# Fitting an antibody to SdhE

A histidine sits among lysine and arginine side chains on a helix of SdhE, an FAD assembly factor from Alphaproteobacteria. The antibody Fv considered here covers that histidine with its light chain, while its heavy chain reaches an adjoining loop and an acidic patch.

Target sequence: MAEDIEIRRKRLLHRSLYTGMKEVDILLGSFARRHLQTFTEVELDQYETLLESYDDPQIYAWAIGRDPVPPHLDTGVMKLLKAYKLSF

Starting antibody: VH: QVQLVQSGAEVKKPGASVKVSCKASGYSFTRYLIHWVRQAPGQGLEWMGYIRPSNGDTKYAQNFQDRVTMTRDTSISTAYMELSRLRSDDTAVYYCARGQYRHSGGELAYWGQGTTVTVSS VL: DIVMSQSPSSLSASVGDRVTITCKSSQSLYNPILDVNYLAWYQQKPGKSPKLLIYWGSIRASGVPDRFSGSGSGTDFTLTISSLQPEDFATYYCQQEVNGGTFGQGTKLEIK

Predicted structure:
Amino acid sequence: MAEDIEIRRKRLLHRSLYTGMKEVDILLGSFARRHLQTFTEVELDQYETLLESYDDPQIYAWAIGRDPVPPHLDTGVMKLLKAYKLSF
Amino acid sequence: QVQLVQSGAEVKKPGASVKVSCKASGYSFTRYLIHWVRQAPGQGLEWMGYIRPSNGDTKYAQNFQDRVTMTRDTSISTAYMELSRLRSDDTAVYYCARGQYRHSGGELAYWGQGTTVTVSS
Amino acid sequence: DIVMSQSPSSLSASVGDRVTITCKSSQSLYNPILDVNYLAWYQQKPGKSPKLLIYWGSIRASGVPDRFSGSGSGTDFTLTISSLQPEDFATYYCQQEVNGGTFGQGTKLEIK
């Protein structure tokens, strides 16, 4: 049975909020709260592939510009993540 | 295929310690919490705590806080639960379990087969 | 720790019956960010590991028959089995997922 899209969004939001690393939780959690409800299926696929294929410290390093993003990962979602700025 | 395989049955005397292992396979071990749950004969499920394998952080149920230690060895994808100062009422089946989602505090979809620990004089 | 109270402690029923089991928590289990309740239900048969039935209050786990449903929110939750089958005679547990993972004391469902 295919996963319901709203359950998928909740699963990915949970994944983004509770990484176990405070800085990553804050950045990915805030990003996901802002963007997941409006992601298309393609954007959900891009985001899920990123989260499931790489370790959270590496994702964080790409997101904050510490490491260059490999060209094959520089998707629309990655561009949004790199441009995302935290607001307190 | 996710599997959690636990160490074999233990017989201990009061005052001793027991250390139960839980070897994980079929997934990225460091990405999911490992929970420990016990069940005394004829009794309900009792949550003991969890460990976060990526960094070793733990959360223990209050009743076990001063006697339980949960550890892991990420090189062999194995979690451990050690219970000290054993009493006869620690006789139980001890389970390790994993949630279906990363970092889940519950929704324990995958369970080890259980390890029987018997504490008797 | 969050206290979980289940009722009844046991009940007898016949194949085909509709049964309900309730679970009450000492604190709200609602997560407003995810819009789910952090409450799970398990089935356990003698000598076996528990089986996850329902999670986040109302979502059926993979492979769980439609006759099992979870409902409720906040502090009050219900597991419903709409038409009992012979394989449903077991003990059922709720579990909170907000802080740690405490279980209710269980409900034993027996053949009448």
């Amino acid at each position: 049975m295919a996963e319901d899209i709203e359950i998928r969004r909740k699963r990915l939001l949970h994944r983004s909020l509770y990484t176990g690393m405070k800085e990553v939780d804050i950045l990915l959690g805030s990003f996901a709260r802002r963007h997941l409800q409006t992601f298309t299926e393609v954007e959900l696929d891009q985001y899920e592939t990123l989260l499931e294929s790489y370790d959270d410290p590496q994702i964080y390093a790409w997101a904050i510009g510490r490491d260059p993003v490999p060209p094959h990962l520089d998707t629309g979602v990655m561009k949004l993540l790199k441009a995302y700025k935290l607001s307190f | 295929q996710v599997q959690l395989v636990q160490s074999g049955a233990e017989v201990k005397k009061p005052g001793a310690s027991v250390k139960v292992s839980c070897k994980a396979s079929g997934y990225s071990f460091t990405r999911y919490l490992i929970h420990w749950v016990r069940q005394a004969p004829g009794q309900g499920l009792e949550w003991m705590g969890y460990i976060r394998p990526s960094n070793g952080d733990t959360k223990y149920a209050q009743n076990f806080q001063d006697r339980v230690t949960m550890t892991r060895d990420t090189s062999i994808s194995t979690a451990y639960m050690e219970l000290s100062r054993l009493r006869s009422d620690d006789t139980a089946v001890y389970y390790c379990a994993r949630g279906q989602y990363r970092h889940s505090g519950g929704e324990l979809a995958y369970w080890g087969q259980g390890t029987t620990v018997t504490v008797s004089s | 720790d969050i206290v979980m109270s289940q009722s009844p402690s046991s009940l007898s029923a016949s194949v085909g019956d509709r049964v309900t089991i309730t679970c009450k928590s000492s604190q709200s289990l609602y997560n407003p960010i995810l819009d789910v309740n952090y409450l799970a239900w398990y089935q356990q048969k003698p000598g076996k590991s528990p089986k996850l039935l329902i999670y986040w209050g109302s979502i059926r786990a993979s492979g769980v028959p439609d006759r099992f449903s979870g409902s409720g929110s906040g502090t009050d939750f219900t597991l419903t089995i709409s038409s009992l089958q012979p394989e449903d005679f077991a003990t059922y547990y709720c579990q909170q997922e907000v802080n740690g993972g405490t279980f209710g004391q269980g409900t034993k469902l027996e053949i009448k």

All structures and binding outcomes are computational estimates, and none has been measured. Numbering is sequential along each chain. Antibody residues are marked heavy or light, and all others belong to the target.

## Design 1

With heavy Tyr101→Arg / light Ile59→Leu, binding is expected to decrease relative to the starting antibody. In CDR-H3, the tyrosine lies against Arg11, whereas the arginine contacts and hydrogen-bonds to His14. Light position 59 still touches Ile7, but light Leu34 loses its backbone hydrogen bond to Lys10. Repulsion from Arg11 may contribute, although neither change is isolated.

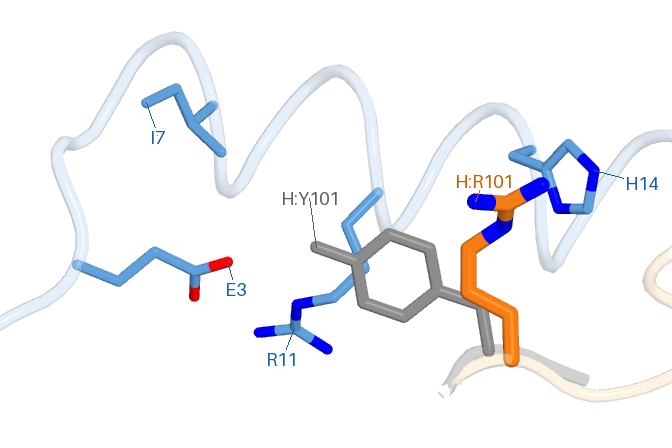
Heavy Tyr101→Arg, with the old side chain gray, the new one orange, and target Glu3, Ile7, Arg11 and His14 blue. Throughout, dashed lines are the polar contacts of just the one model drawn; the text goes by what most predictions agree on, which may be fewer bonds.

## Design 2

The predicted consequence of heavy Arg31→His is preserved binding. This CDR-H1 position trades a salt bridge with Asp55 and a hydrogen bond to the Glu52 backbone for a hydrogen bond to Asp55. Light Tyr38 gains one to His14, perhaps compensating. A tie leaves the current lead in place.

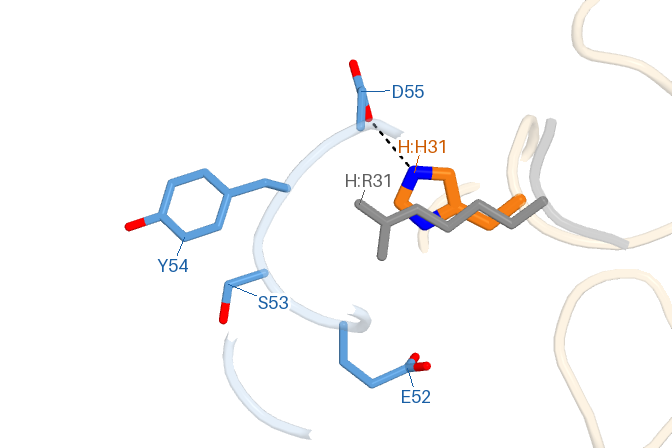
Heavy Arg31→His beside target Glu52 through Asp55.

## Design 3

Light Ile33→Gln / Leu34→Tyr makes for a far worse predicted binder. The original CDR-L1 side chains rest, respectively, on target Arg33 and on Leu13 and His14. The variant cannot be placed reliably, so lost hydrophobic contact and crowding are only possible explanations.

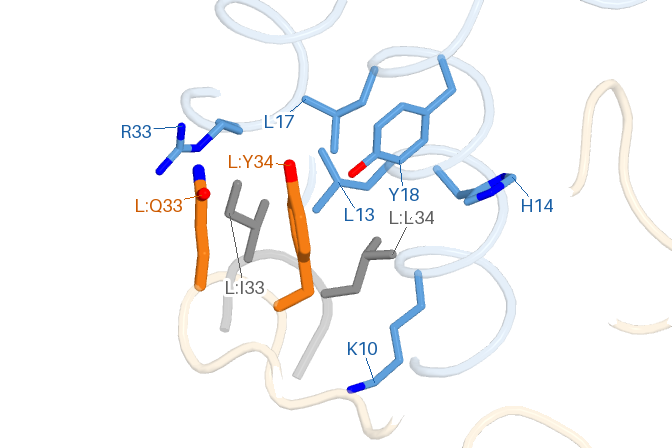
Light Ile33→Gln / Leu34→Tyr, laid onto the earlier pose, near target Leu13, His14 and Arg33.

## Design 4

Compared with the current lead, light Leu34→Val is computed to bind better and is carried forward. Valine keeps the contacts with Leu13 and His14 and lies against Lys10, though the backbone hydrogen bond there disappears. Light Tyr38 now touches and hydrogen-bonds to His14, suggesting that a shorter side chain lets CDR-L1 settle against the helix.

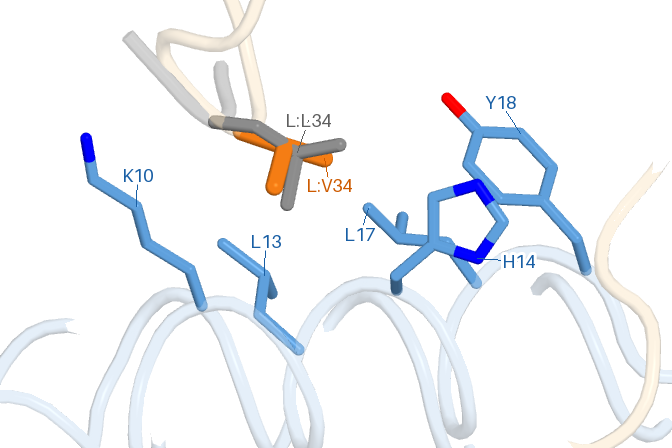
Light Leu34→Val among target Lys10, Leu13 and His14.

## Design 5

The light Trp56→Glu variant is predicted to lose much of its affinity. The CDR-L2 tryptophan spans Lys10, Arg11 and His14, and without it no dependable binding arrangement emerges. Glutamate complements the helix's charge but apparently cannot replace a broad aromatic surface.

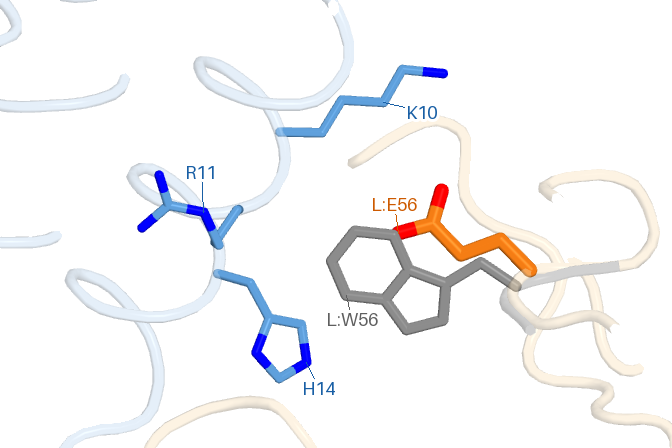
Light Trp56→Glu, laid onto the earlier pose, near target Lys10, Arg11 and His14.

## Design 6

With heavy Arg102→Trp / His103→Lys, binding is expected to stay level. Tryptophan keeps contact with Arg15 but gives up the Glu52 salt bridge and a hydrogen bond to the Leu51 backbone. Where histidine meets Arg15 and Thr19, lysine only grazes Tyr18. Heavy Arg31 also loses its Asp55 salt bridge. Relief of repulsion between heavy Arg102 and Arg15 may offset these losses.

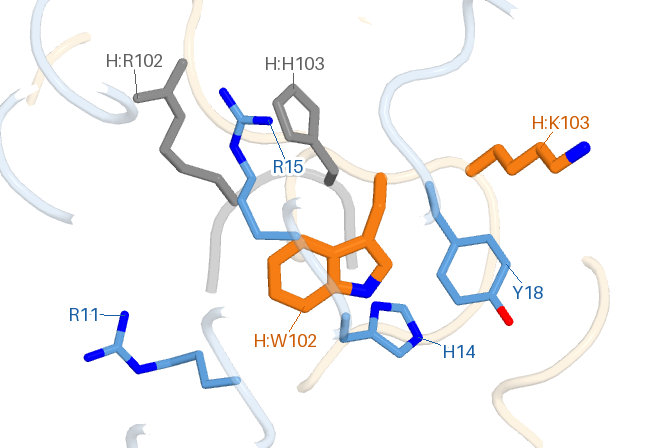
Heavy Arg102→Trp / His103→Lys near target Arg15 and Tyr18, with the old binder laid onto the new pose.

## Design 7

The modelled consequence of heavy Tyr101→Glu is essentially unchanged binding. Both side chains lie against Arg11, so the ring appears dispensable when an acid takes its place beside this positive residue.

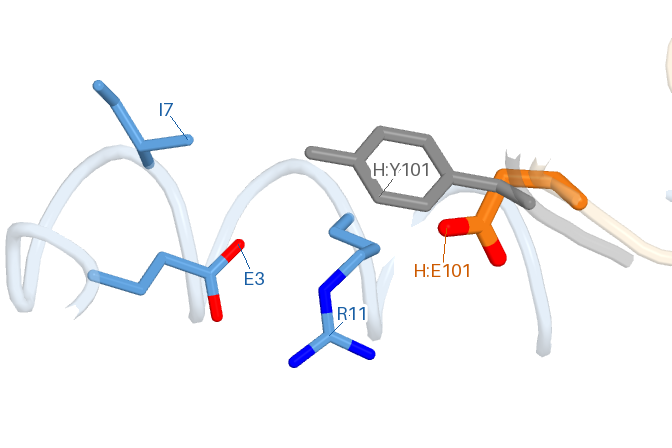
Heavy Tyr101→Glu beside target Glu3, Ile7 and Arg11.

## Design 8

Heavy Gly105→Leu makes for a comparable binder in the prediction. Neither residue holds a lasting contact with SdhE, which may explain why CDR-H3 accepts the added bulk.

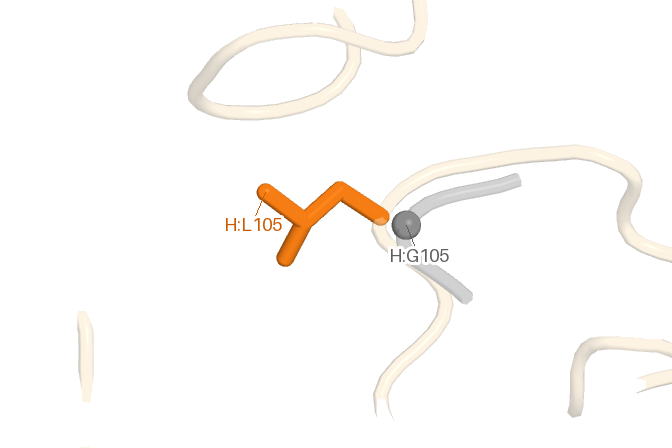
Heavy Gly105→Leu, with no target residue close enough to draw.

## Design 9

Set against the current lead, heavy His103→Ser / light Tyr38→Leu is computed to bind worse. Serine gives up the contacts with Arg15 and Thr19 and merely brushes His14 and Tyr18. Leucine loses the tyrosine's hydrogen bond to His14 and scarcely reaches it. Light Ile33 gains contact with Leu17, but either missing ring could outweigh that.

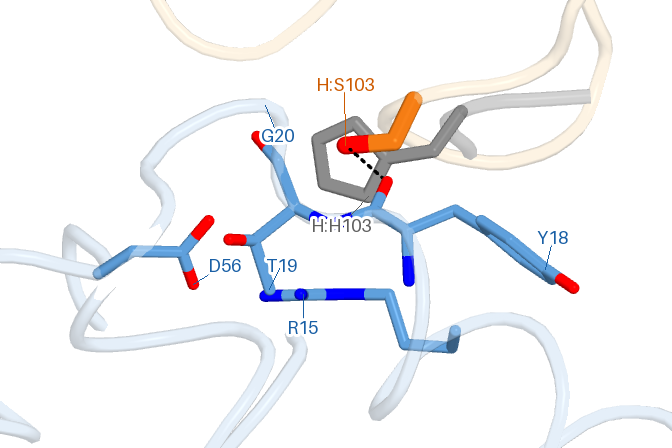
Heavy His103→Ser near target Arg15, Tyr18 and Thr19.

## Design 10

The light Asn31→Asp variant is predicted to gain affinity and becomes the current lead. Both residues hydrogen-bond from CDR-L1 to Tyr18, and light Ile33 now meets Leu17. A carboxylate may accept the hydrogen bond more strongly than an amide, and its charge may suit the basic helix nearby.

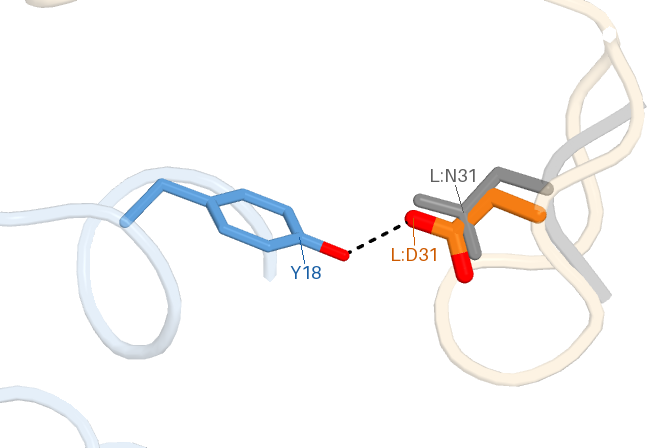
Light Asn31→Asp beside target Tyr18.

## Design 11

With heavy Glu107→Pro, binding is expected to hold steady. Neither residue consistently touches the target. Heavy His103 loses contact with Tyr18, perhaps because proline adjusts CDR-H3, but at no evident cost.

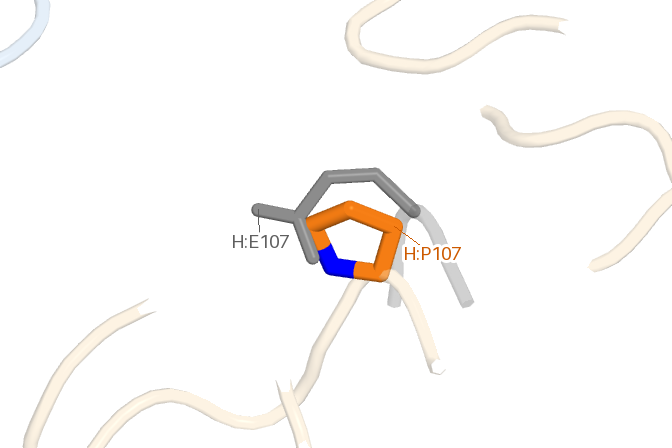
Heavy Glu107→Pro, with no target residue within drawing range.

## Design 12

The predicted consequence of light Val36→Trp / Tyr38→Gln is greatly weakened binding. Valine touches only Lys10, while tryptophan extends to Arg11 and His14. Glutamine retains little of the tyrosine's contact with His14. Light Val34 and light Trp56 both lose Lys10, and heavy His103 loses Tyr18. The large ring may displace its neighbours, although removing the tyrosine could matter as much.

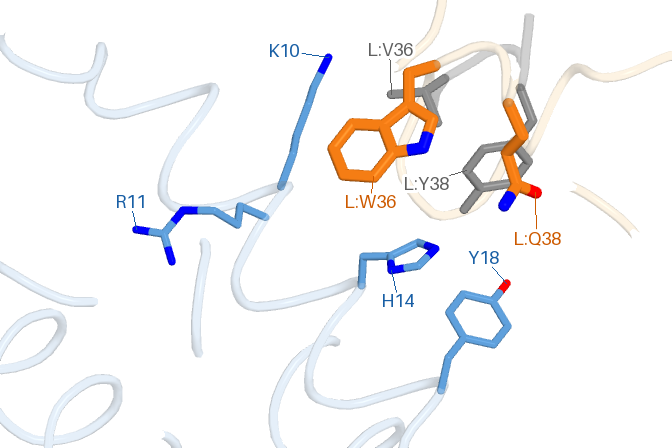
Light Val36→Trp / Tyr38→Gln near target Lys10, Arg11, His14 and Tyr18.

## Design 13

Heavy Arg52→Phe / Arg102→Met makes for a worse modelled binder. In CDR-H2, phenylalanine loses the arginine's faint contact with Thr19 and Gly20. Methionine stays against Arg15 but cannot form the polar links to Glu52 and the Leu51 backbone. Design 6 sheds those links without a net penalty, so they alone do not explain this result.

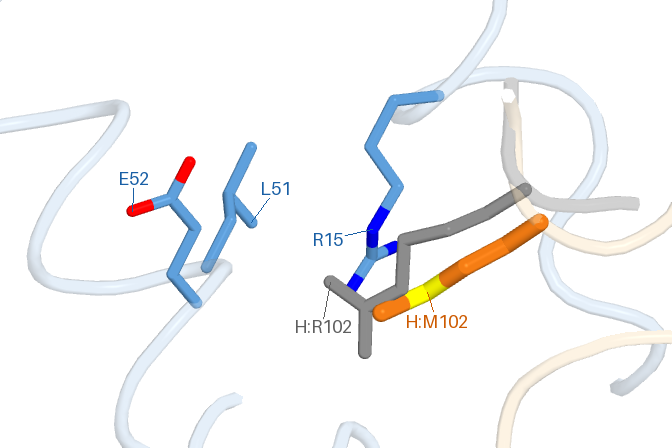
Heavy Arg102→Met beside target Arg15, Leu51 and Glu52.

## Design 14

Relative to the current lead, heavy His103→Trp is computed to bind equivalently. Either ring rests on Tyr18 and Thr19, suggesting that this target loop has room for a larger aromatic group. Light Val36 loses contact with Lys10.

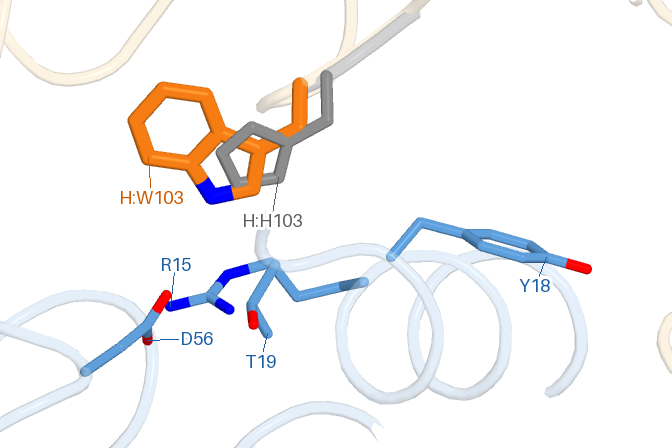
Heavy His103→Trp near target Arg15, Tyr18, Thr19 and Asp56.

## Design 15

The light Ile59→Pro variant is predicted to keep the current lead's affinity. Proline preserves the nonpolar contact between CDR-L2 and Ile7. Heavy Arg31 gains contact with Tyr54, and heavy Arg102 adds a hydrogen bond to the Tyr54 backbone and a salt bridge with Asp56, without apparent benefit.

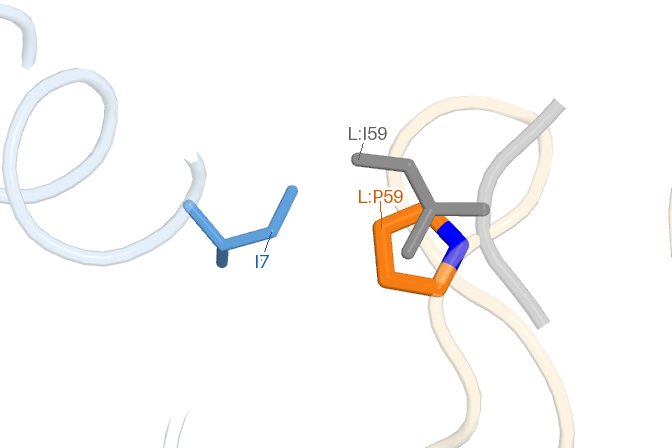
Light Ile59→Pro beside target Ile7.

## Design 16

With light Val36→Ala / Ile59→Leu, binding is expected to remain about the same. Alanine falls short of Lys10, while leucine maintains contact with Ile7. Light Asp35 now rests against Lys10 and heavy Arg102 pairs with Asp56, possibly compensating. Tolerance of leucine here points tentatively to heavy Arg101 as the liability in Design 1.

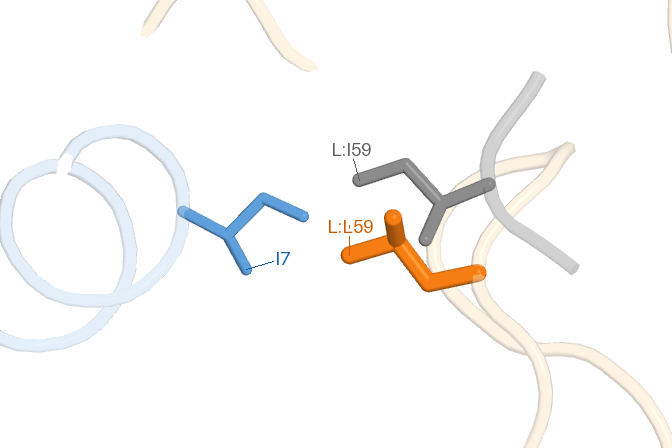
Light Ile59→Leu beside target Ile7.

## Design 17

The predicted consequence of heavy Arg31→His / Gly105→Leu is strengthened binding, and both changes are kept. Histidine hydrogen-bonds to Asp55, replacing the arginine's bond to the Glu52 backbone. Leucine, like glycine, makes no lasting target contact. New hydrogen bonds join heavy Arg102 to the Tyr54 backbone and heavy His103 to Asp56, hinting at a shift in CDR-H3. Each change alone is neutral on an earlier lead, so the gain may depend on their pairing or on the altered light chain.

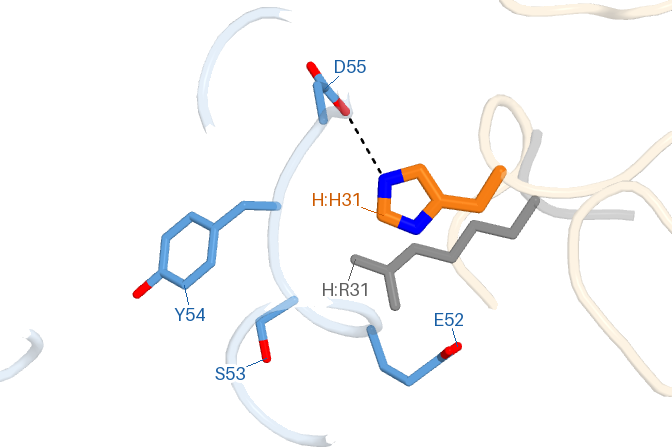
Heavy Arg31→His near target Glu52, Ser53, Tyr54 and Asp55.

## What SdhE asks of a binder

Design 17 is the best overall, carrying heavy Arg31→His / Gly105→Leu and light Asn31→Asp / Leu34→Val. It is predicted to bind far better than the starting antibody, with a confidently modelled interface.

Final antibody: VH: QVQLVQSGAEVKKPGASVKVSCKASGYSFTHYLIHWVRQAPGQGLEWMGYIRPSNGDTKYAQNFQDRVTMTRDTSISTAYMELSRLRSDDTAVYYCARGQYRHSLGELAYWGQGTTVTVSS VL: DIVMSQSPSSLSASVGDRVTITCKSSQSLYDPIVDVNYLAWYQQKPGKSPKLLIYWGSIRASGVPDRFSGSGSGTDFTLTISSLQPEDFATYYCQQEVNGGTFGQGTKLEIK

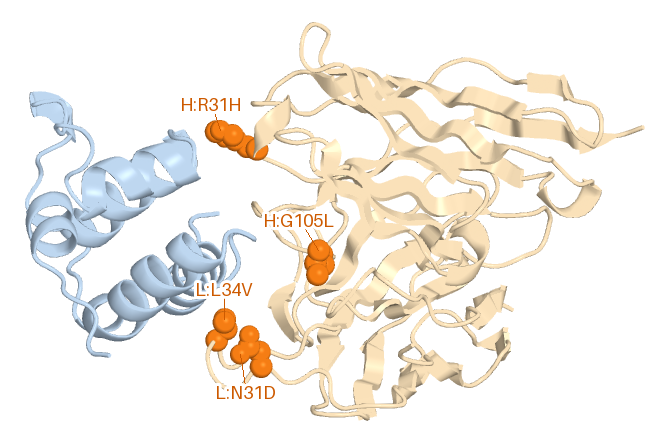
The final complex, with the target pale blue, the binder pale orange, and side chains that differ from the start as orange spheres.

Along the basic helix, the predictions favor a broad aromatic at light 56, compact valine at light 34 and retention of light Tyr38, all converging on His14. Acids border this core, with light Asp35 pairing with Lys10 and light Asp31 bonding to Tyr18. Nonpolar side chains at light 33 and 59 cover Leu17 and Ile7, and the latter position accepts several shapes.

On the heavy chain, the predictions favor histidine at 31, facing Asp55, together with leucine at 105. Heavy 101 accepts tyrosine or glutamate against Arg11, heavy Arg102 reaches Arg15 and the acidic patch, and heavy 103 accepts histidine or tryptophan against Tyr18 and Thr19.

The clearest change to avoid is glutamate in place of light Trp56. Evidence from paired changes also argues, less specifically, against bulky rings at light 34 or 36, glutamine at light 33, removal of light Tyr38, arginine at heavy 101, serine at heavy 103, and making heavy 52 and 102 both nonpolar.